Interviewer: The target is a protein adenylyltransferase: MIFTIEEITKRTIPIAIKHGVNRLCLFGSYARNEASDDSDLDFIMDDGDVTSLIKYMSFVQDLEDEFKCHVDLVSSCSHNKEFLNKIKKDVVIIYER

The starting minibinder has 73 residues: MRELLLAIFSGNKEAIREMFRDFRRYKKEGIDLSELFDELDSRGKDQGLSLQETARVARYYMRKYGITFSDLQ

Structure prediction before any mutation:
Amino acid sequence: MIFTIEEITKRTIPIAIKHGVNRLCLFGSYARNEASDDSDLDFIMDDGDVTSLIKYMSFVQDLEDEFKCHVDLVSSCSHNKEFLNKIKKDVVIIYER
Amino acid sequence: MRELLLAIFSGNKEAIREMFRDFRRYKKEGIDLSELFDELDSRGKDQGLSLQETARVARYYMRKYGITFSDLQ
């Protein structure tokens, strides 16, 4: 239904470790405490080992299988500085290695 | 979706759609299916698409042709 940030963090950490991401942050409605039943989970990553399409899709699939909702996973390398600065204020760090 | 499809195919015609359509034949022939995704990744980058945008195209065709993630190994 609607997850807490604590639940998201706890359940996401093993998946982040499995995929070898350098850093994973939550942003969007969940990070702002504005989520509804139909809200996507929005994550931004520093890629680490997630360097190809199939690795990226595997990571997204594992996250969607875990939470049973749509997941947006954004790479910090793929977005402009304006976007990154805009969300920076609201991000919640999930995992960093 | 339509705009992402046009972006990818305008640079490479119908090749990606055909790869997904013929997926079962490629698998039977022992062709490395990671090469399919490497090709799609390359074409998406050539068109300036993010991994997220390219993945939407891949997931669209996987759903259309009944390909699951376990099929990719």
């Amino acid at each position: 239904m609607i997850f807490t940030i604590e639940e998201i963090t706890k359940r996401t950490i093993p998946i982040a470790i499995k995929h070898g991401v350098n850093r994973l942050c939550l942003f969007g409605s969940y990070a702002r405490n504005e989520a509804s039943d139909d809200s996507d989970l929005d994550f931004i990553m520093d890629d680490g080992d997630v360097t190809s399409l199939i690795k990226y899709m595997s990571f997204v699939q594992d996250l969607e299988d875990e939470f049973k909702c749509h997941v947006d996973l954004v790479s910090s390398c793929s977005h402009n500085k304006e976007f990154l600065n805009k969300i920076k204020k609201d991000v919640v760090i999930i995992y960093e290695r | 979706m339509r705009e992402l499809l046009l972006a990818i195919f305008s640079g490479n015609k119908e090749a990606i759609r055909e790869m997904f359509r013929d997926f079962r034949r490629y698998k039977k022939e022992g062709i490395d299916l990671s090469e399919l995704f490497d090709e799609l990744d390359s074409r998406g980058k050539d068109q300036g698409l993010s991994l997220q945008e390219t993945a939407r195209v891949a997931r669209y065709y996987m759903r259309k042709y009944g390909i699951t993630f376990s099929d990719l190994q």

Where do they meet?

Designer: Binder helices 3 and 4 and a following loop cover a hydrophobic patch formed by target Leu53, Ile54, Tyr56 and Met57. At its edges, binder Asp41 hydrogen-bonds to the backbone of target Leu53, and binder Arg59 pairs with target Glu64. All structures and effects of changes here are computed, not measured. Each design builds on the best so far, the parent sequence, and residues are the binder's unless marked as the target's.

Interviewer: Ala58 rests against target Met57. Is Ala58 to Met harmful or helpful?

Designer: Harmful, the prediction suggests. Methionine still touches target Met57, but the hydrogen bonds from Asp41 and Gln52 disappear, as does Leu40's contact with target Leu53. The extra bulk may shift the binder.

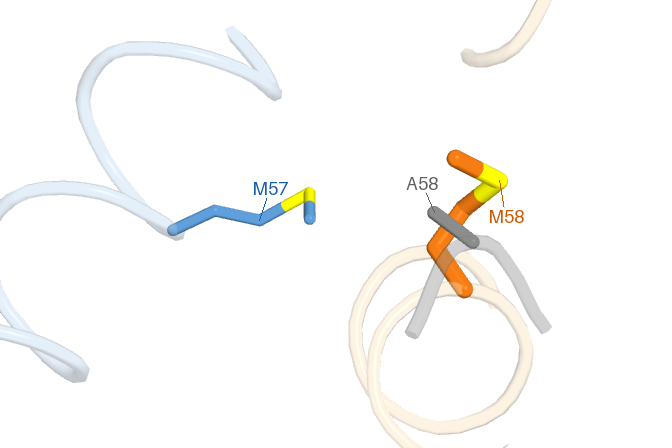
Ala58 to Met beside target Met57, with the old side chain gray, the new one orange and target residues blue. Throughout, dashed lines are the polar contacts of just the one model drawn; the text follows the consensus of the predictions, so the two can differ.

Interviewer: Phe9, in helix 1, has no steady target contact. How does Phe9 to Leu affect binding?

Designer: Predicted strength is about the same, and the parent sequence stays. Leucine also sits outside the interface.

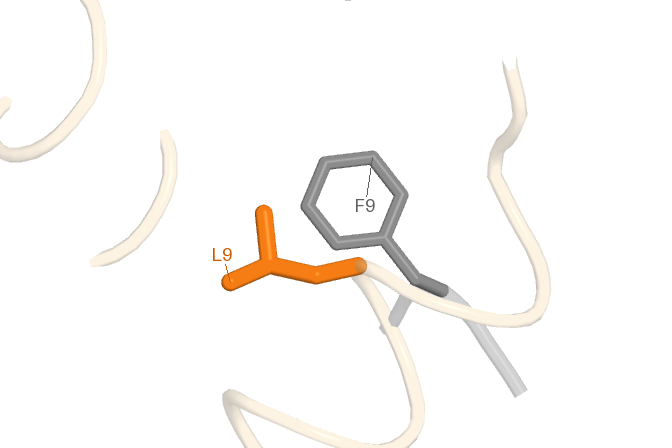
Phe9 to Leu, with no target residue near enough to show.

Interviewer: Gln52 hydrogen-bonds to target Asp72, Ala55 meets target Tyr56 and Met57, Met62 grazes target Met57, and Phe69 covers target Met57 and Ser58. Does combining Gln52 to Trp, Ala55 to Met, Met62 to Ile and Phe69 to Val sacrifice strength?

Designer: Yes, predicted strength falls sharply. No reliable bound arrangement emerges. Crowding along helix 4 is plausible, but no single change can be blamed.

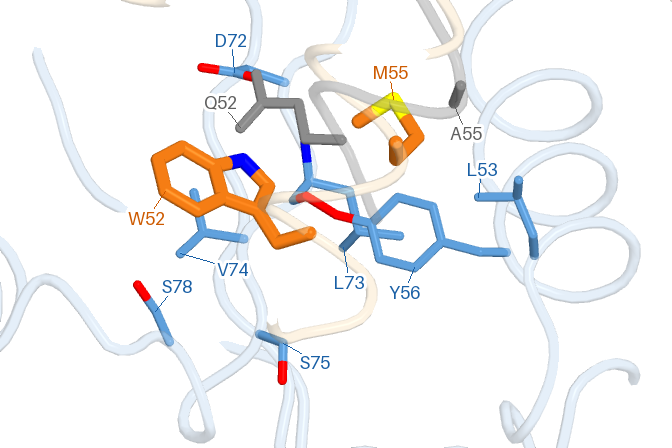
Gln52 to Trp and Ala55 to Met near target Leu53, Tyr56, Asp72 and Val74.

Interviewer: Back at the alanine touching target Met57, is Ala58 to Gln harmful or helpful?

Designer: Very harmful, by prediction. The binder's placement becomes uncertain. A larger, polar side chain probably fits poorly against this hydrophobic surface.

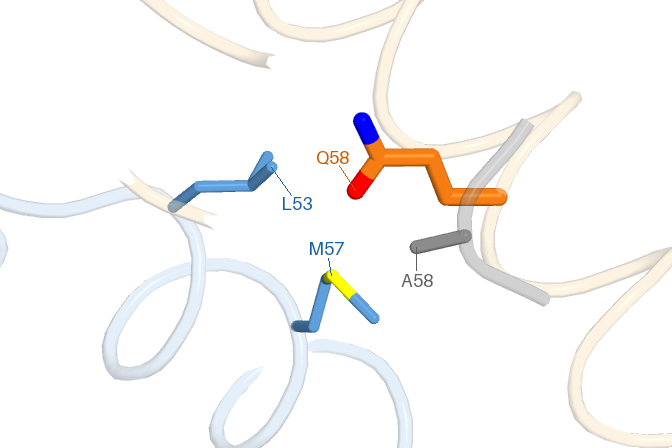
Ala58 to Gln beside target Leu53 and Met57.

Interviewer: Loop residue Phe69 lies on target Met57 and Ser58. What is the impact of Phe69 to Met?

Designer: Predicted strength increases, making this the parent sequence. Methionine keeps both contacts and adds target Gln61. Met62 settles onto target Met57, though Gln52 loses its hydrogen bond and Leu72 leaves target Ile54. A flexible chain may follow the target helix better than a rigid ring.

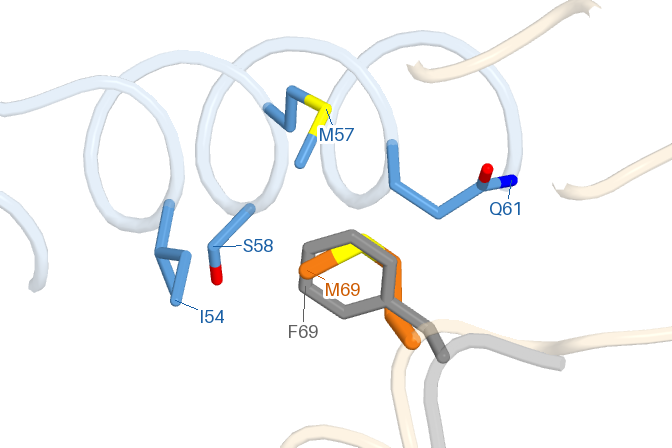
Phe69 to Met with target Ile54, Met57, Ser58 and Gln61.

Interviewer: Phe9 still lacks a target partner. Does Phe9 to Leu sacrifice strength in this parent sequence?

Designer: Yes, modelled strength drops. Leucine has no partner either, so contacts don't explain why a previously neutral change now hurts.

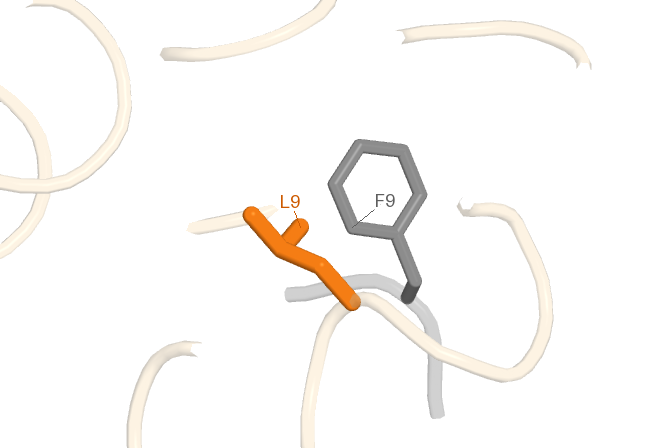
Phe9 to Leu, with no target residue in range.

Interviewer: With Ala58 still against target Met57, is Ala58 to Met now harmful or helpful?

Designer: Harmful again, as computed. Methionine keeps that contact, but Asp41 stops packing against target Leu53, again suggesting too little room.

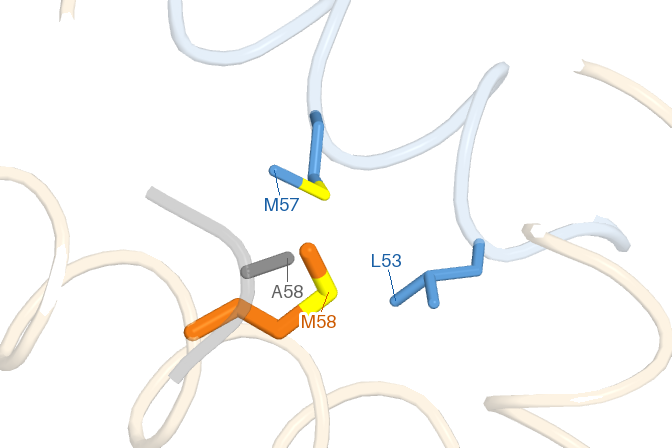
Ala58 to Met beside target Leu53 and Met57.

Interviewer: Phe20, in helix 2, makes no lasting target contact. What does Phe20 to His do?

Designer: Predicted binding strengthens, and this becomes the parent sequence. Histidine stays off the target too, but Asp41 gains target Ser52 and Lys45 hydrogen-bonds to the backbone of target Thr51, while Met62 leaves target Met57. The benefit seems indirect, perhaps from the helices resettling.

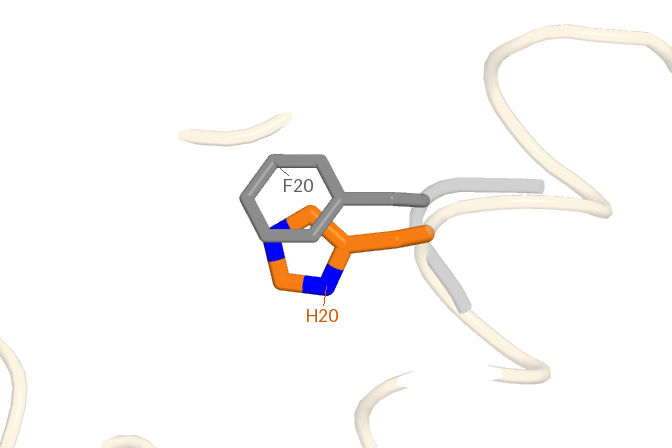
Phe20 to His, with no target residue nearby.

Interviewer: Asp38 skims target Ile54, Gln52 brushes the area around target Asp72, and Leu49 and Tyr60 lack steady target contacts. Do Asp38 to Asn, Leu49 to Ile, Gln52 to Arg and Tyr60 to Arg together sacrifice strength?

Designer: No, predicted strength improves, and all four enter the parent sequence. Arg52 forms a salt bridge with target Asp72 and lies against target Val74. Ala58 gains target Leu53, and target Met57 regains Met62 but loses Ala55. The charge pair is a plausible contributor, though this design doesn't isolate it.

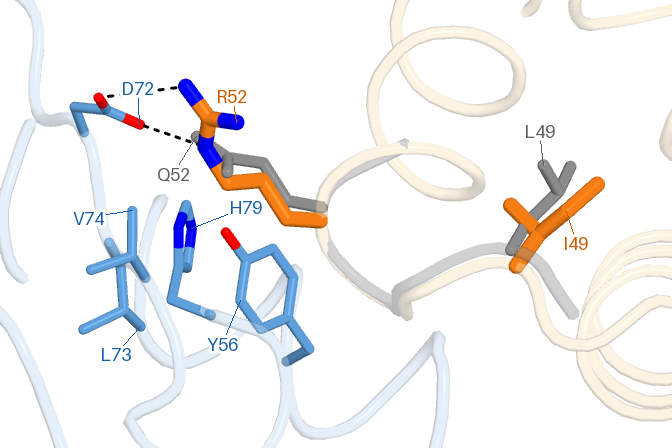
Gln52 to Arg and Leu49 to Ile, with target Tyr56, Asp72 and Val74.

Interviewer: Asp41 touches target Ser52 and Leu53, hydrogen-bonding to the latter's backbone. Is Asp41 to Ile harmful or helpful?

Designer: Severely harmful, in the prediction. There is no dependable complex to inspect. Isoleucine's side chain cannot accept a hydrogen bond, so it probably removes an anchor.

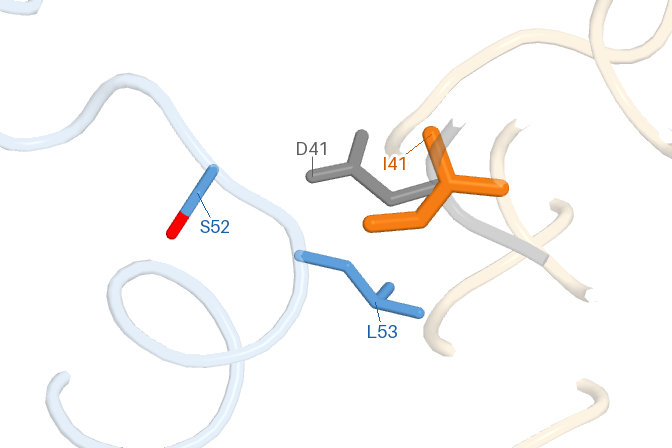
Asp41 to Ile beside target Ser52 and Leu53.

Interviewer: Arg52 pairs with target Asp72 and touches target Val74. What is the effect of Arg52 to Leu?

Designer: Computed strength decreases. Leucine keeps target Val74 but loses the salt bridge. Leu51 also leaves target Thr51, while Leu40 gains target Leu53. Hydrophobic contact alone apparently cannot replace the charge pair.

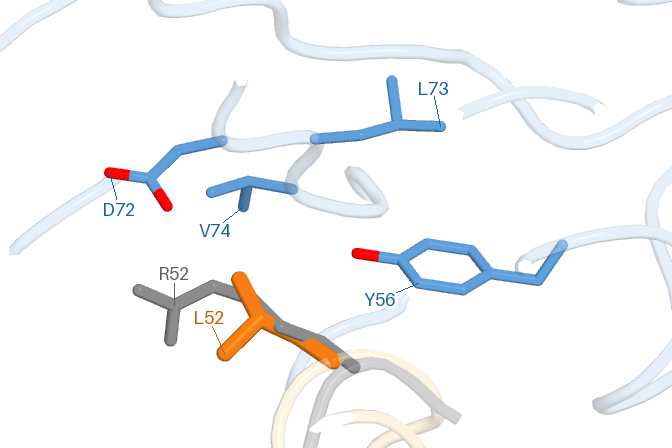
Arg52 to Leu near target Tyr56, Asp72, Leu73 and Val74.

Interviewer: Thr54 sits against target Leu53. Does Thr54 to Tyr sacrifice strength?

Designer: Yes, a large loss is predicted. Tyrosine still meets target Leu53, but Phe37 loses that residue and Ala58 loses target Met57. The ring probably wedges its neighbours away.

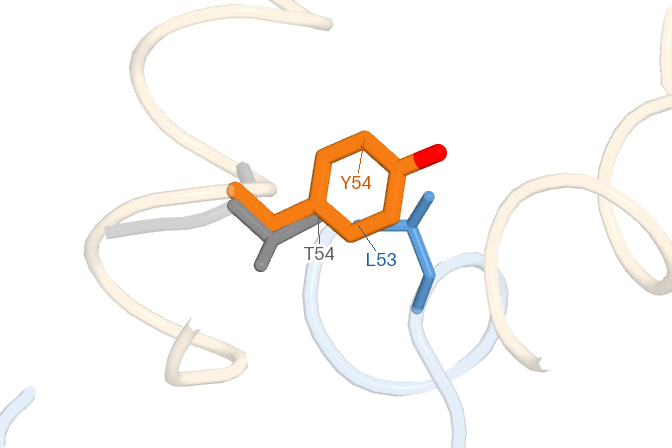
Thr54 to Tyr beside target Leu53.

Interviewer: Met69 covers target Met57, Ser58 and Gln61, whereas Ile8, Leu33 and Val57 lack target partners. Is combining Ile8 to Ala, Leu33 to Thr, Val57 to Pro and Met69 to Leu harmful or helpful?

Designer: Very harmful, as modelled. Leu69 keeps those contacts and the other three gain none. Ala55 regains target Met57, but Phe37 loses target Leu53 and Ala58 loses both its partners. Proline may distort helix 4, and the smaller residues may loosen the fold, but their effects are inseparable here.

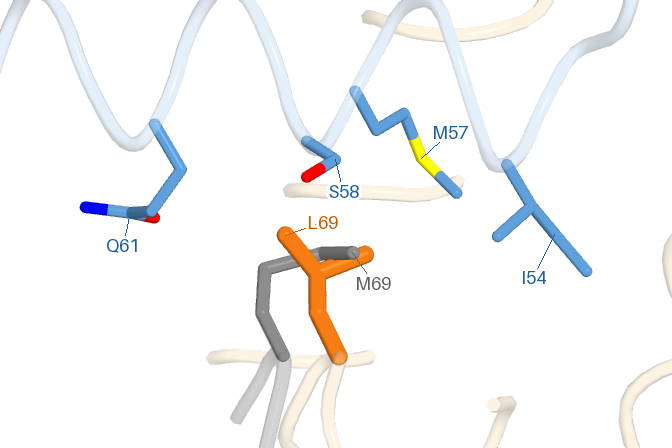
Met69 to Leu with target Ile54, Met57, Ser58 and Gln61.

Interviewer: Asn38 only grazes target Ile54. How does Asn38 to Tyr affect binding?

Designer: Expected strength is essentially unchanged, so Asn38 stays. Tyrosine finds no steady partner, though Ala55 regains target Met57. This position seems peripheral.

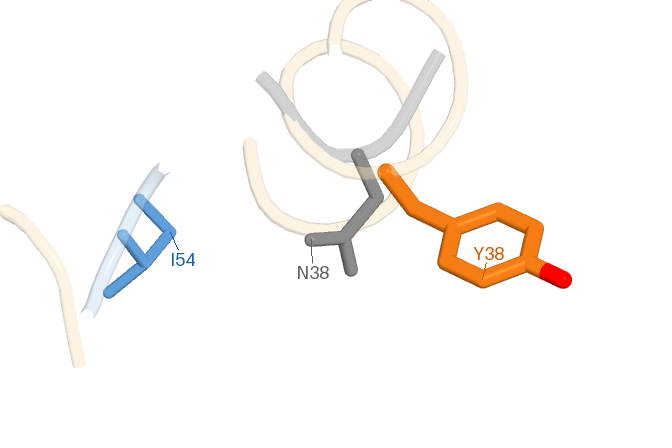
Asn38 to Tyr near target Ile54.

Interviewer: Ala58 touches target Leu53 and Met57, while Met1, Phe23 and Glu39 lie off the interface. Does combining Met1 to Pro, Phe23 to Ala, Glu39 to Gln and Ala58 to Met sacrifice strength?

Designer: Yes, predicted binding is far weaker. The binder has no clear placement. Met58 is suspect, since it hurts alone, but the others may contribute.

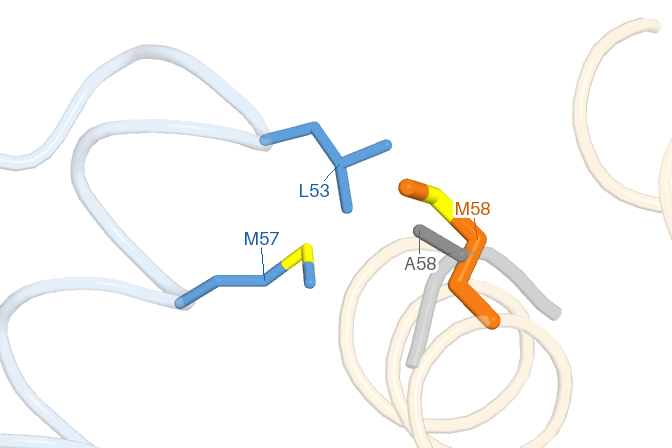
Ala58 to Met with target Leu53 and Met57.

Interviewer: Phe37 spans target Leu53, Ile54 and Met57, Asp41 holds the target backbone, Arg52 pairs with target Asp72, and Ala58 faces the hydrophobic patch. Are Phe37 to Arg, Asp41 to Asn, Arg52 to Met and Ala58 to Met together harmful or helpful?

Designer: Strongly harmful, the prediction says. The new contacts are too uncertain to read. Putting charge on the patch, removing charges at its edge and crowding position 58 could all matter.

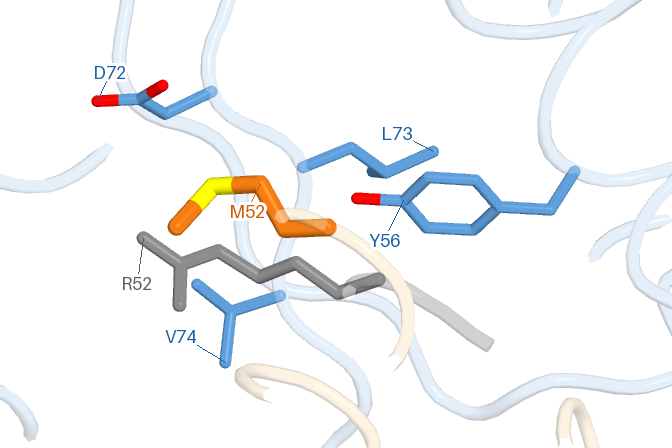
Arg52 to Met near target Tyr56, Asp72, Leu73 and Val74.

Interviewer: Lys45 bonds to the backbone of target Thr51, Arg52 pairs with target Asp72, Ala55 touches target Tyr56, and Ala58 meets target Leu53 and Met57. What is the joint impact of Lys45 to Thr, Arg52 to Trp, Ala55 to Glu and Ala58 to Glu?

Designer: Predicted strength decreases greatly. No convincing complex forms. Burying glutamates against hydrophobic residues while giving up polar contacts is probably costly, though each change's share is unknown.

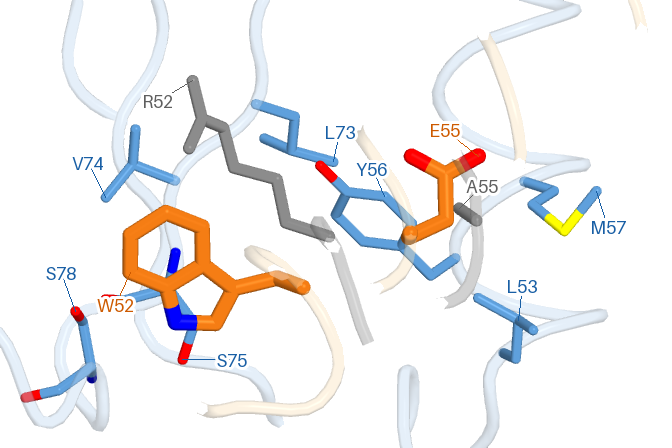
Arg52 to Trp and Ala55 to Glu near target Leu53, Tyr56, Met57 and Val74.

Interviewer: Which design is best overall?

Designer: The one carrying Phe20 to His, Asp38 to Asn, Leu49 to Ile, Gln52 to Arg, Tyr60 to Arg and Phe69 to Met. It has a confidently modelled interface and is predicted to bind far better than the start: MRELLLAIFSGNKEAIREMHRDFRRYKKEGIDLSELFNELDSRGKDQGISLRETARVARRYMRKYGITMSDLQ

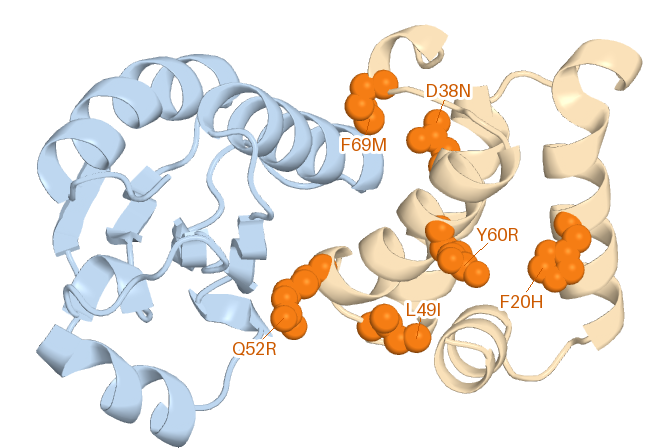
The final complex, with the target pale blue, the binder pale orange and side chains that differ from the start as orange spheres.

Interviewer: What does this target want from a binder?

Designer: The predictions favor close hydrophobic cover of target Leu53, Tyr56 and Met57, supplied by Phe37, Leu51, Met62 and a flexible Met69 around small residues at 54, 55 and 58. At the rim, they favor Asp41 and Lys45 hydrogen-bonding to the target backbone, and arginines at 52 and 59 pairing with target Asp72 and Glu64. Single changes support the choices at 41, 52, 54, 58 and 69, plus His20 away from the interface, while the rest are inferred mainly from modelled contacts. The predictions disfavor bulk at 54 or 58, hydrophobic replacements for Asp41 or Arg52 and, less certainly, charges on the central patch or proline within helix 4.